# Side-chain changes in a minibinder against a mycobacterial thioesterase domain

The target was a thioesterase domain-containing protein from Mycobacteriales, possibly represented here by only one of its domains.

Target sequence: MLSESGPMSRPMQTTPGHLLGQMGFRDVLDTDDELIVEMDNRPDLTNTRGALQGGLVATLVDIAAGRLAGRHVGPGQDVTTADMNIHYLAPIVAGPARAVATIVRAGRRLIVTSVDVVDAGRDRLAARATLSFAVLDSR

Starting 73-residue minibinder: SSAIFAFENKDPAMQYLEQLESDDGDDDREELEALLEVLERQQPYVERYSDSPELKAAFARQVAATKRKLAAQ

Predicted complex (target, then binder):
Amino acid sequence: MLSESGPMSRPMQTTPGHLLGQMGFRDVLDTDDELIVEMDNRPDLTNTRGALQGGLVATLVDIAAGRLAGRHVGPGQDVTTADMNIHYLAPIVAGPARAVATIVRAGRRLIVTSVDVVDAGRDRLAARATLSFAVLDSR
Amino acid sequence: SSAIFAFENKDPAMQYLEQLESDDGDDDREELEALLEVLERQQPYVERYSDSPELKAAFARQVAATKRKLAAQ
Repeated sequence: MLSESGPMSRPMQTTPGHLLGQMGFRDVLDTDDELIVEMDNRPDLTNTRGALQGGLVATLVDIAAGRLAGRHVGPGQDVTTADMNIHYLAPIVAGPARAVATIVRAGRRLIVTSVDVVDAGRDRLAARATLSFAVLDSR
Repeated sequence: SSAIFAFENKDPAMQYLEQLESDDGDDDREELEALLEVLERQQPYVERYSDSPELKAAFARQVAATKRKLAAQ
């Protein structure tokens, strides 16, 4: 288990044993309109060339944007991913993979977010995504 | 997303489309444009790959309704 090393980084809360809890997501910055989440480029998460699996990059993106979008709904509401468009621009080979999620528009029924993923060890933009979240009422 | 322990055939897309259909609230032009973009991007895939005539019909109704709301702006 990765330990948090200061007030700017903490593990994401997950159910024990859940696959997402094993990914090592860490919140680096958490404000009203921006959420930064990181994950390490561990050997067990990379392809044969040492780059973080593209599907895991998409998972990191969805987690960061979805948690940020979920903070913009009211009591009794939740969000679900309606659409994701992601462009892979460079491999993540050093890590950590740093997803910088921001609110583009927080509407009543649709929340639009943007995410940049950086290979933080190389300061290299690795992916760029736009996600839309449907706002669902409980019941 | 959370784990769900229900046996019901709930479809978040159908729930969302039903919410849109029953929603009397006003949206501004930018939200309607963003909504239409998402619906129109997904509609060809729903038409081609969904086995649900109900979902296809609900998508078509909401695309048309969103276009009407935009034209009334």

The site lay mainly on the target's β-strands, including Thr80–Tyr88 and Ala134–Asp137, and extended to Arg105 and a loop carrying Arg108 and Arg109. All structures and binding outcomes below were computed rather than measured. Each mutant was made from, and compared with, the best design so far, termed the baseline. All changes were in the binder.

## Q42N

Binder Gln42, in the second helix, hydrogen-bonded to the backbone of target Ala82. As a result of Q42N, predicted affinity was neither gained nor lost, and the baseline stood. The shorter amide bonded to target Asp83 instead, perhaps an even exchange, while binder Glu31 lost its bond to target Leu110.

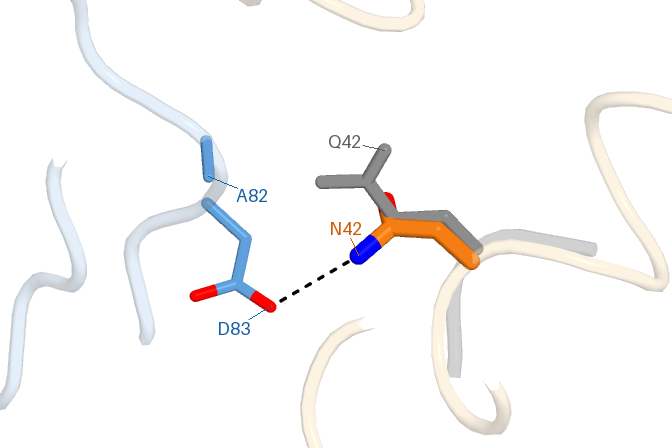
Q42N beside target Ala82 and Asp83, with the old side chain gray, the new one orange and target residues blue, as in all close-ups. Only one of the repeated predictions is pictured each time, with dashes for its possible hydrogen bonds; some don't hold up in repeat predictions, and the text doesn't count them.

## P12Q/Q15W

In the binder's first helix, Pro12 grazed target Thr80 and Leu136, while Gln15 lay against Leu136 and bonded to the Asp137 backbone. P12Q/Q15W had essentially no effect on predicted binding and was not kept. Gln12 hydrogen-bonded to Thr80, and Trp15 spread across target Leu136–Arg139, but binder Tyr16 lost its packing against Arg109. The added contacts brought no evident net benefit.

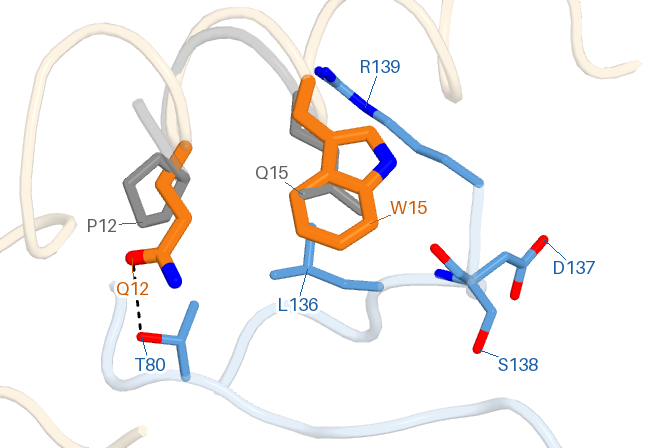
P12Q/Q15W with target Thr80 and Leu136–Arg139.

## Q19V

Binder Gln19, in the first helix, hydrogen-bonded to the backbone of target Val135 and Asp137. The Q19V mutant fell far short of the baseline in predicted binding and was discarded. It could not be placed reliably on the target. Valine is short and lacks an amide, so it probably left those backbone groups without a partner.

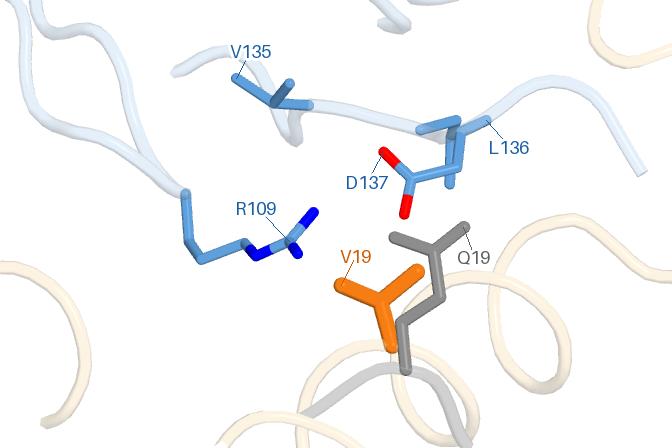
Q19V overlaid on the baseline pose, near target Arg109 and Val135–Asp137.

## Q15R/Y16R/Q42M

Binder Gln15 and Gln42 both bonded to target backbone. Tyr16, in the first helix, bonded to the backbone of target Arg109 and rested against that residue and Ala134–Leu136. Compared with the baseline, Q15R/Y16R/Q42M showed a large loss of predicted affinity and was rejected. Its binding mode was unresolved. New positive charges near an arginine-rich surface may have contributed, although no change was isolated.

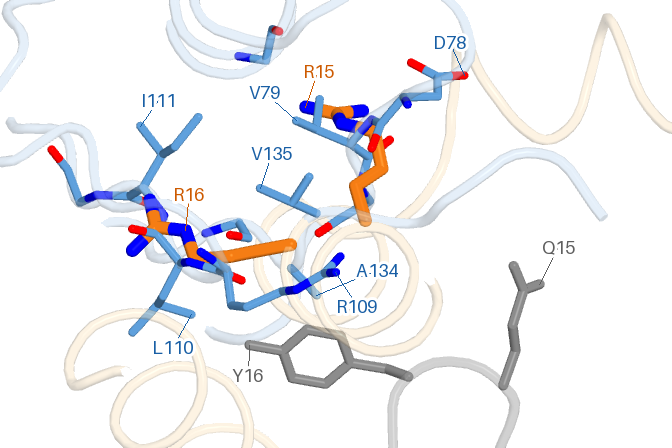
Q15R and Y16R overlaid on the baseline pose, among target residues including Thr80, Arg109 and Ala134.

## Y16V

This change replaced only binder Tyr16, whose ring lay among target Arg109 and Ala134–Leu136. Y16V appeared to impair modelled binding and was not retained. Valine still met Ala134 and Leu136 but reached neither Arg109 nor Val135, suggesting that it was too small for this surface.

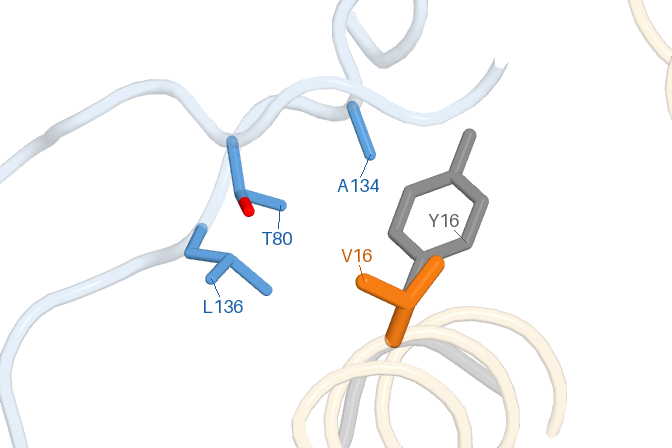
Y16V near target Thr80, Ala134 and Leu136, with the old binder overlaid on the new pose.

## L20D/E31H

Binder Leu20, in the first helix, leaned on target Arg109. Glu31, in the second, hydrogen-bonded to the backbone of target Arg108–Leu110. With L20D/E31H, much predicted affinity was lost, and the baseline stood. No dependable complex emerged. Histidine probably could not replace a carboxylate as an acceptor for the loop's backbone amides, but the loss of leucine may also have mattered.

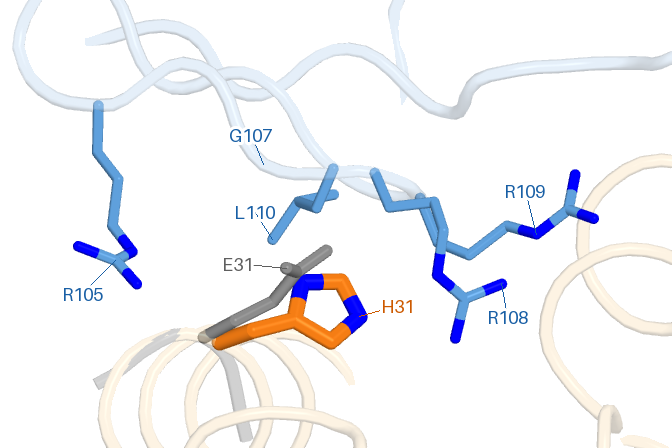
E31H overlaid on the baseline pose, beside target Arg105 and Gly107–Leu110.

## I4H/A6P/Y16F

Ile4, in the binder's strand, and Ala6, in the following loop, had no persistent target contacts, while Tyr16 lay against target Arg109 and Ala134–Leu136. I4H/A6P/Y16F improved predicted binding and became the baseline. His4 bonded to target Asp83 and lay against Asn85, and Pro6 brushed Ala82. Phe16 still met Arg109 and Ala134, suggesting that the tyrosine hydroxyl was dispensable. Binder Glu31 also gained a salt bridge to target Arg105. The benefit could not be assigned to any one change.

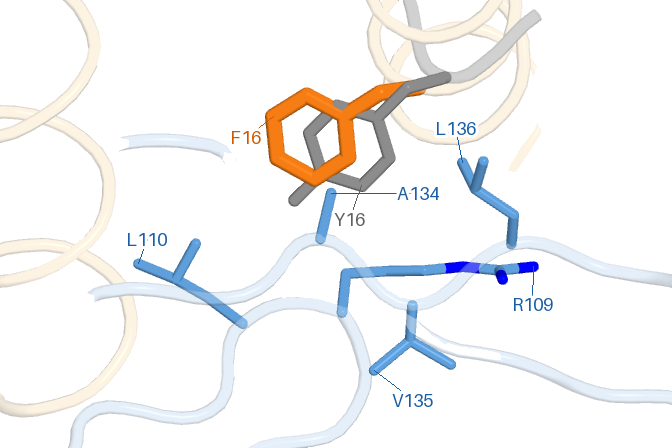
Y16F with target Arg109, Leu110 and Ala134–Leu136.

## F5K/Q19W

Phe5, in the binder's strand, lay against target Met84 and paired with its backbone, while Gln19 bonded to the Val135 and Asp137 backbone. The F5K/Q19W mutant greatly underperformed the baseline in predicted binding and was dropped. Its placement was uncertain. Lysine would put charge against a nonpolar contact, and tryptophan, like valine, lacks glutamine's amide. Either could have been responsible.

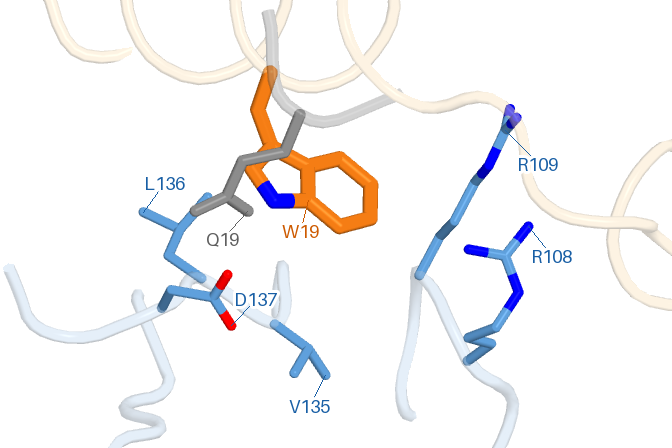
Q19W near target Arg108, Arg109 and Val135–Asp137.

## H4K/L20Q/L35F

Binder His4 contacted target Asp83 and Asn85, Leu20 contacted Arg109, and Leu35, in the second helix, only skimmed Leu110. Relative to the baseline, H4K/L20Q/L35F showed a steep loss of predicted affinity and was set aside. No reliable arrangement was found. A polar residue at position 20 or crowding at position 35 was a possible cause, but neither was separated from H4K.

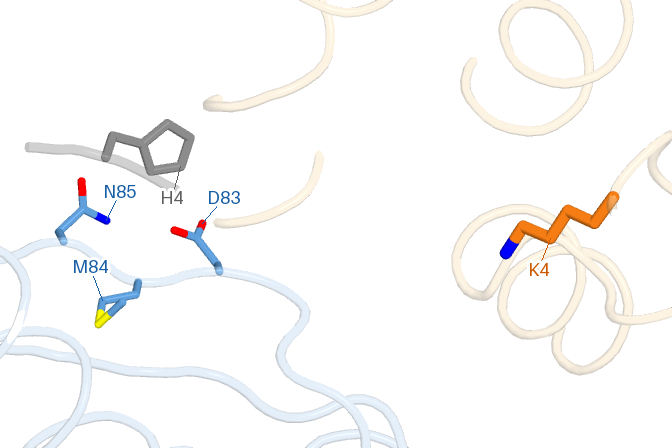
H4K overlaid on the baseline pose, beside target Asp83–Asn85.

## F16Q/D27E

Binder Phe16 rested on target Arg109 and Ala134, and Asp27, in the loop between the helices, formed a salt bridge with Arg108. F16Q/D27E appeared to impair modelled binding severely and was not kept. The complex was poorly defined. Because D27E preserved the charge, loss of the ring seemed the likelier cause, consistent with Y16V.

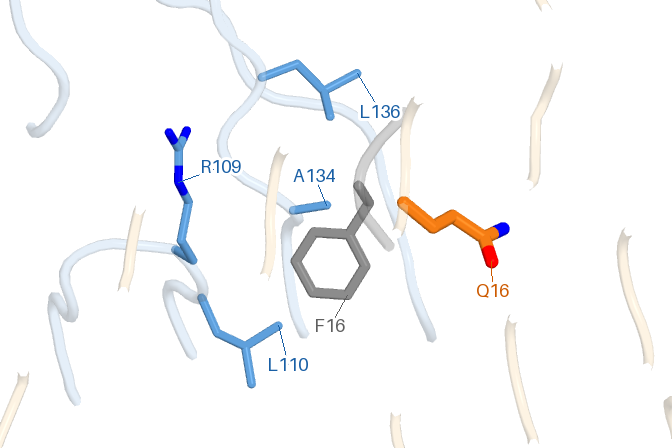
F16Q overlaid on the baseline pose, near target Arg109, Leu110, Ala134 and Leu136.

## D28G

Asp28, in the same binder loop, formed a salt bridge with target Arg105. After D28G, predicted affinity was about the same, and the baseline stood. Glycine made no lasting contact, and binder Glu31 also lost its bridge to Arg105. These ion pairs apparently contributed little, perhaps because binder Glu30 offered the arginine another partner.

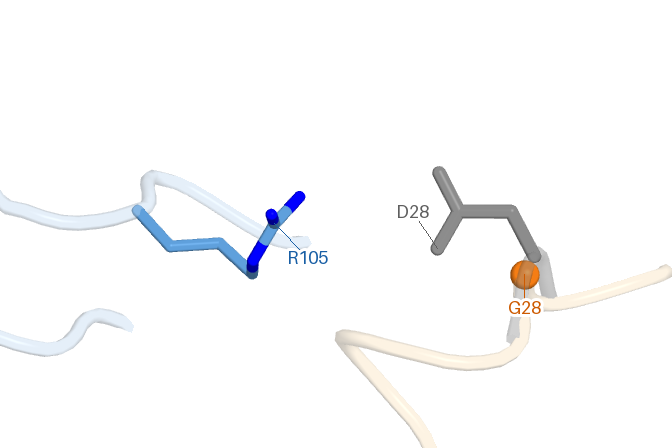
D28G beside target Arg105.

## E30D/L35F/Q42R

Along the binder's second helix, Glu30 paired with target Arg105, Leu35 lightly touched Leu110, and Gln42 bonded to the Ala82 backbone. E30D/L35F/Q42R sharply weakened predicted binding and was rejected. No credible binding mode remained to explain this. L35F had now appeared in two strongly disfavored mutants, but never alone.

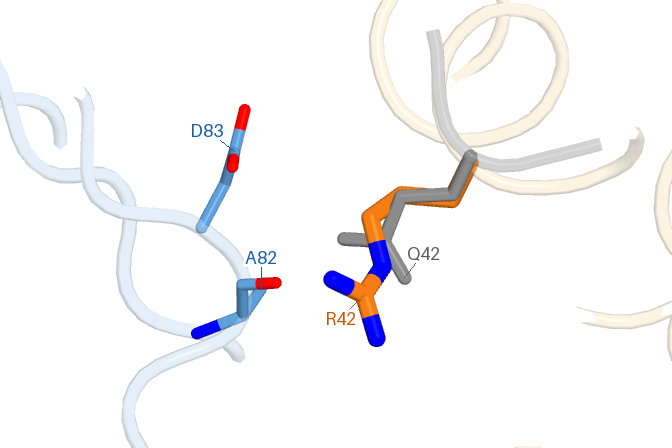
Q42R near target Ala82 and Asp83.

## P12L

Binder Pro12 made only glancing contact with target Thr80 and Leu136. The P12L mutant outperformed the baseline in predicted binding and replaced it. Leucine settled against both residues, and binder Gln19 gained contact with Leu136. The longer nonpolar side chain probably covered a patch that proline had left exposed.

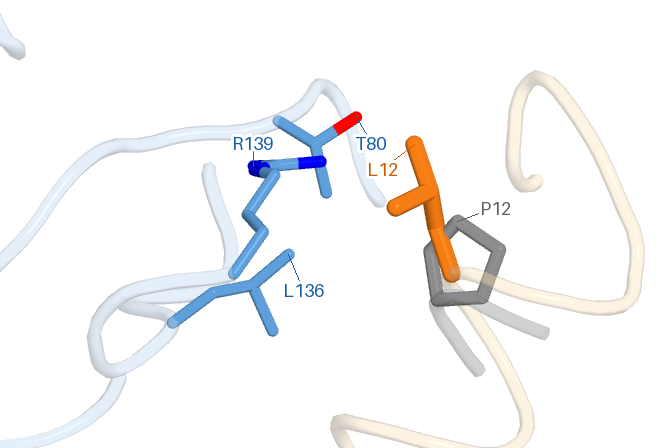
P12L with target Thr80, Leu136 and Arg139.

## E31K/L35Y

Binder Glu31 paired with target Arg105 and bonded to the Arg108–Leu110 backbone, while Leu35 sat at the edge of Leu110. Compared with the baseline, E31K/L35Y showed a large loss of predicted affinity and was discarded. It had no well-defined position on the target. Lysine would remove the hydrogen-bond acceptor and face nearby arginines, although the bulk of tyrosine may have contributed.

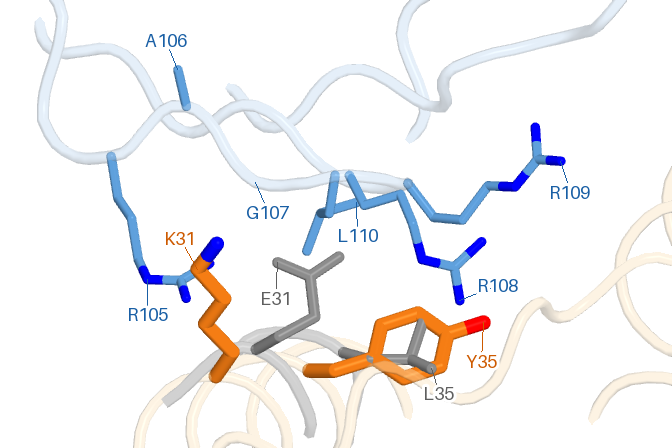
E31K/L35Y overlaid on the baseline pose, beside target Arg105–Leu110.

## Q42N/Y49N

Binder Gln42 bonded to the backbone of target Ala82, whereas Tyr49, further along the second helix, had no regular target contact. Q42N/Y49N appeared to improve modelled binding and became the baseline. Asn42 kept the Ala82 bond, Asn49 remained unengaged, and binder Phe5 gained contact with target Ile86. The contacts did not clearly explain the gain. Q42N alone had been neutral, but on an earlier baseline, so Y49N could not be given the credit.

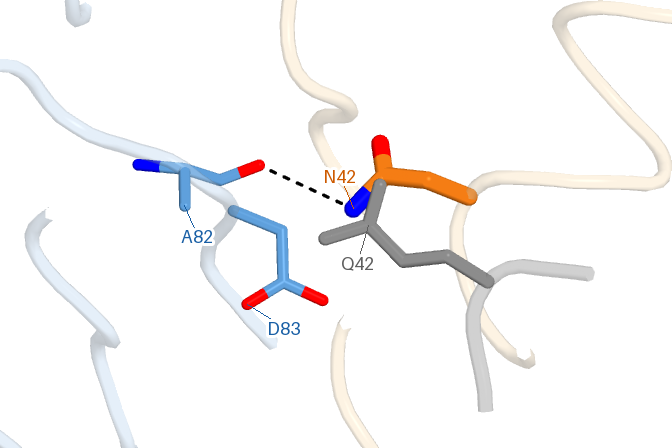
Q42N with target Ala82 and Asp83.

## L12V

Binder Leu12 lay against target Thr80 and Leu136. As a result of L12V, predicted affinity fell, and leucine was retained. Valine touched the same residues, while binder Phe5 lost target Ile86 and the contacts around Asp83 shifted. A shorter, β-branched side chain may have filled the patch less well and altered the binder's seating.

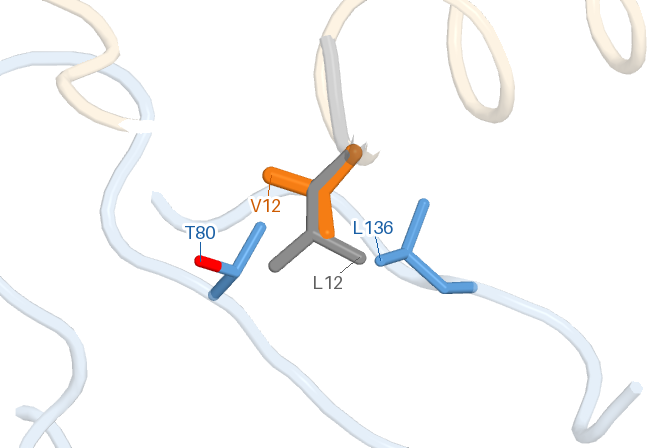
L12V with target Thr80 and Leu136.

## Q15L/D23E/R41E

Binder Gln15 contacted target Leu136 and Arg139 and bonded to the Asp137 backbone. Asp23, in the interhelical loop, paired with Arg108 and Arg109, and Arg41, in the second helix, paired with Asp83. Q15L/D23E/R41E weakened predicted binding and was not adopted. Leu15 lost the backbone bond, and binder Glu18 lost its bridge to Arg139. Glu23 kept its bridges but approached target Asp137, while Glu41 bonded to Asn85 but sat near Asp83. Repulsion between like charges plausibly added to the cost.

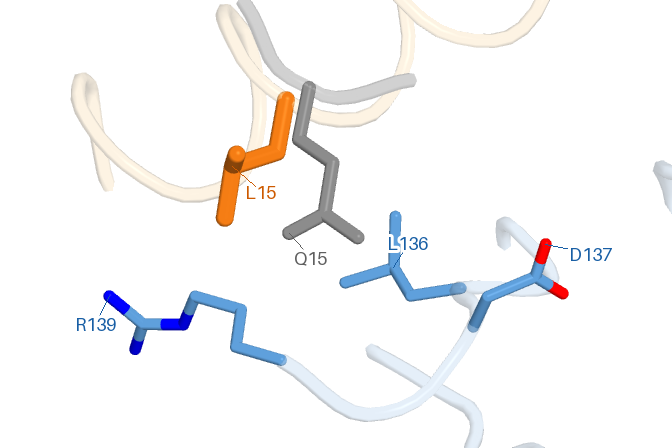
Q15L with target Leu136, Asp137 and Arg139.

## L12I/E31P/R41I

Binder Leu12 covered target Thr80 and Leu136, Glu31 engaged Arg105 and the Arg109–Leu110 backbone, and Arg41 paired with Asp83. The L12I/E31P/R41I mutant lagged far behind the baseline in predicted binding and was rejected. Ile12 only grazed Leu136, Pro31 met target Ala106 and Gly107 without hydrogen bonding, and Ile41 disengaged. Binder His4 also lost its contacts. These scattered losses probably outweighed the new contacts of binder Asp23 and Asp27.

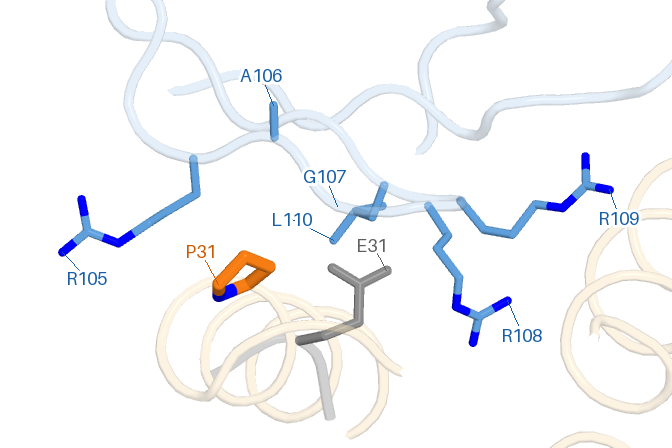
E31P beside target Arg105–Leu110.

## Final design and preferences of the site

The best design carried I4H/A6P/P12L/Y16F/Q42N/Y49N. Its predicted binding was far better than that of the starting design, and its interface was modelled with confidence.

Final sequence: SSAHFPFENKDLAMQFLEQLESDDGDDDREELEALLEVLERNQPYVERNSDSPELKAAFARQVAATKRKLAAQ

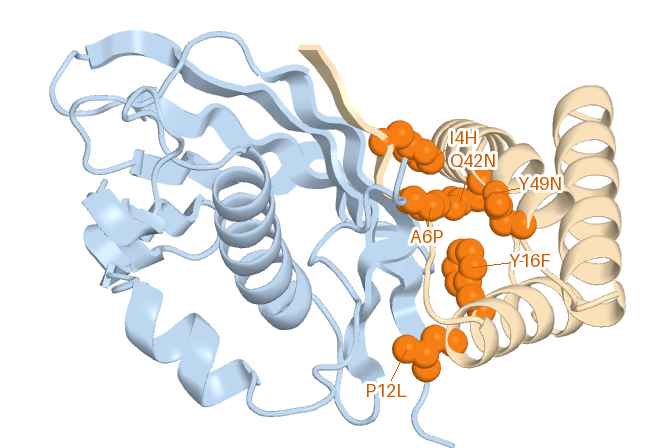
The final complex, with the target pale blue, the binder pale orange and side chains differing from the start shown as orange spheres.

In this model, the binder's N-terminal segment paired backbone to backbone with target Ala82, Met84, Ile86 and Tyr88. Binder Phe5 and Phe7 added nonpolar packing, and His4 bonded to target Asp83.

On the first helix, the predictions favored leucine at position 12 over proline or valine, an aromatic ring at 16, and glutamine at 19 to engage the backbone of target Val135 and Asp137. Single changes supported these preferences most directly. Evidence from combined changes also favored keeping binder Leu20, Glu31 against the arginine-rich loop, and Arg41 opposite target Asp83. Either glutamine or asparagine served at position 42, and Asp28 was dispensable.

The predictions argued against valine at binder positions 12, 16 and 19. Less conclusively, they disfavored aromatic bulk at 35, added positive charge near the target's arginines, and acidic groups close to target Asp83 or Asp137.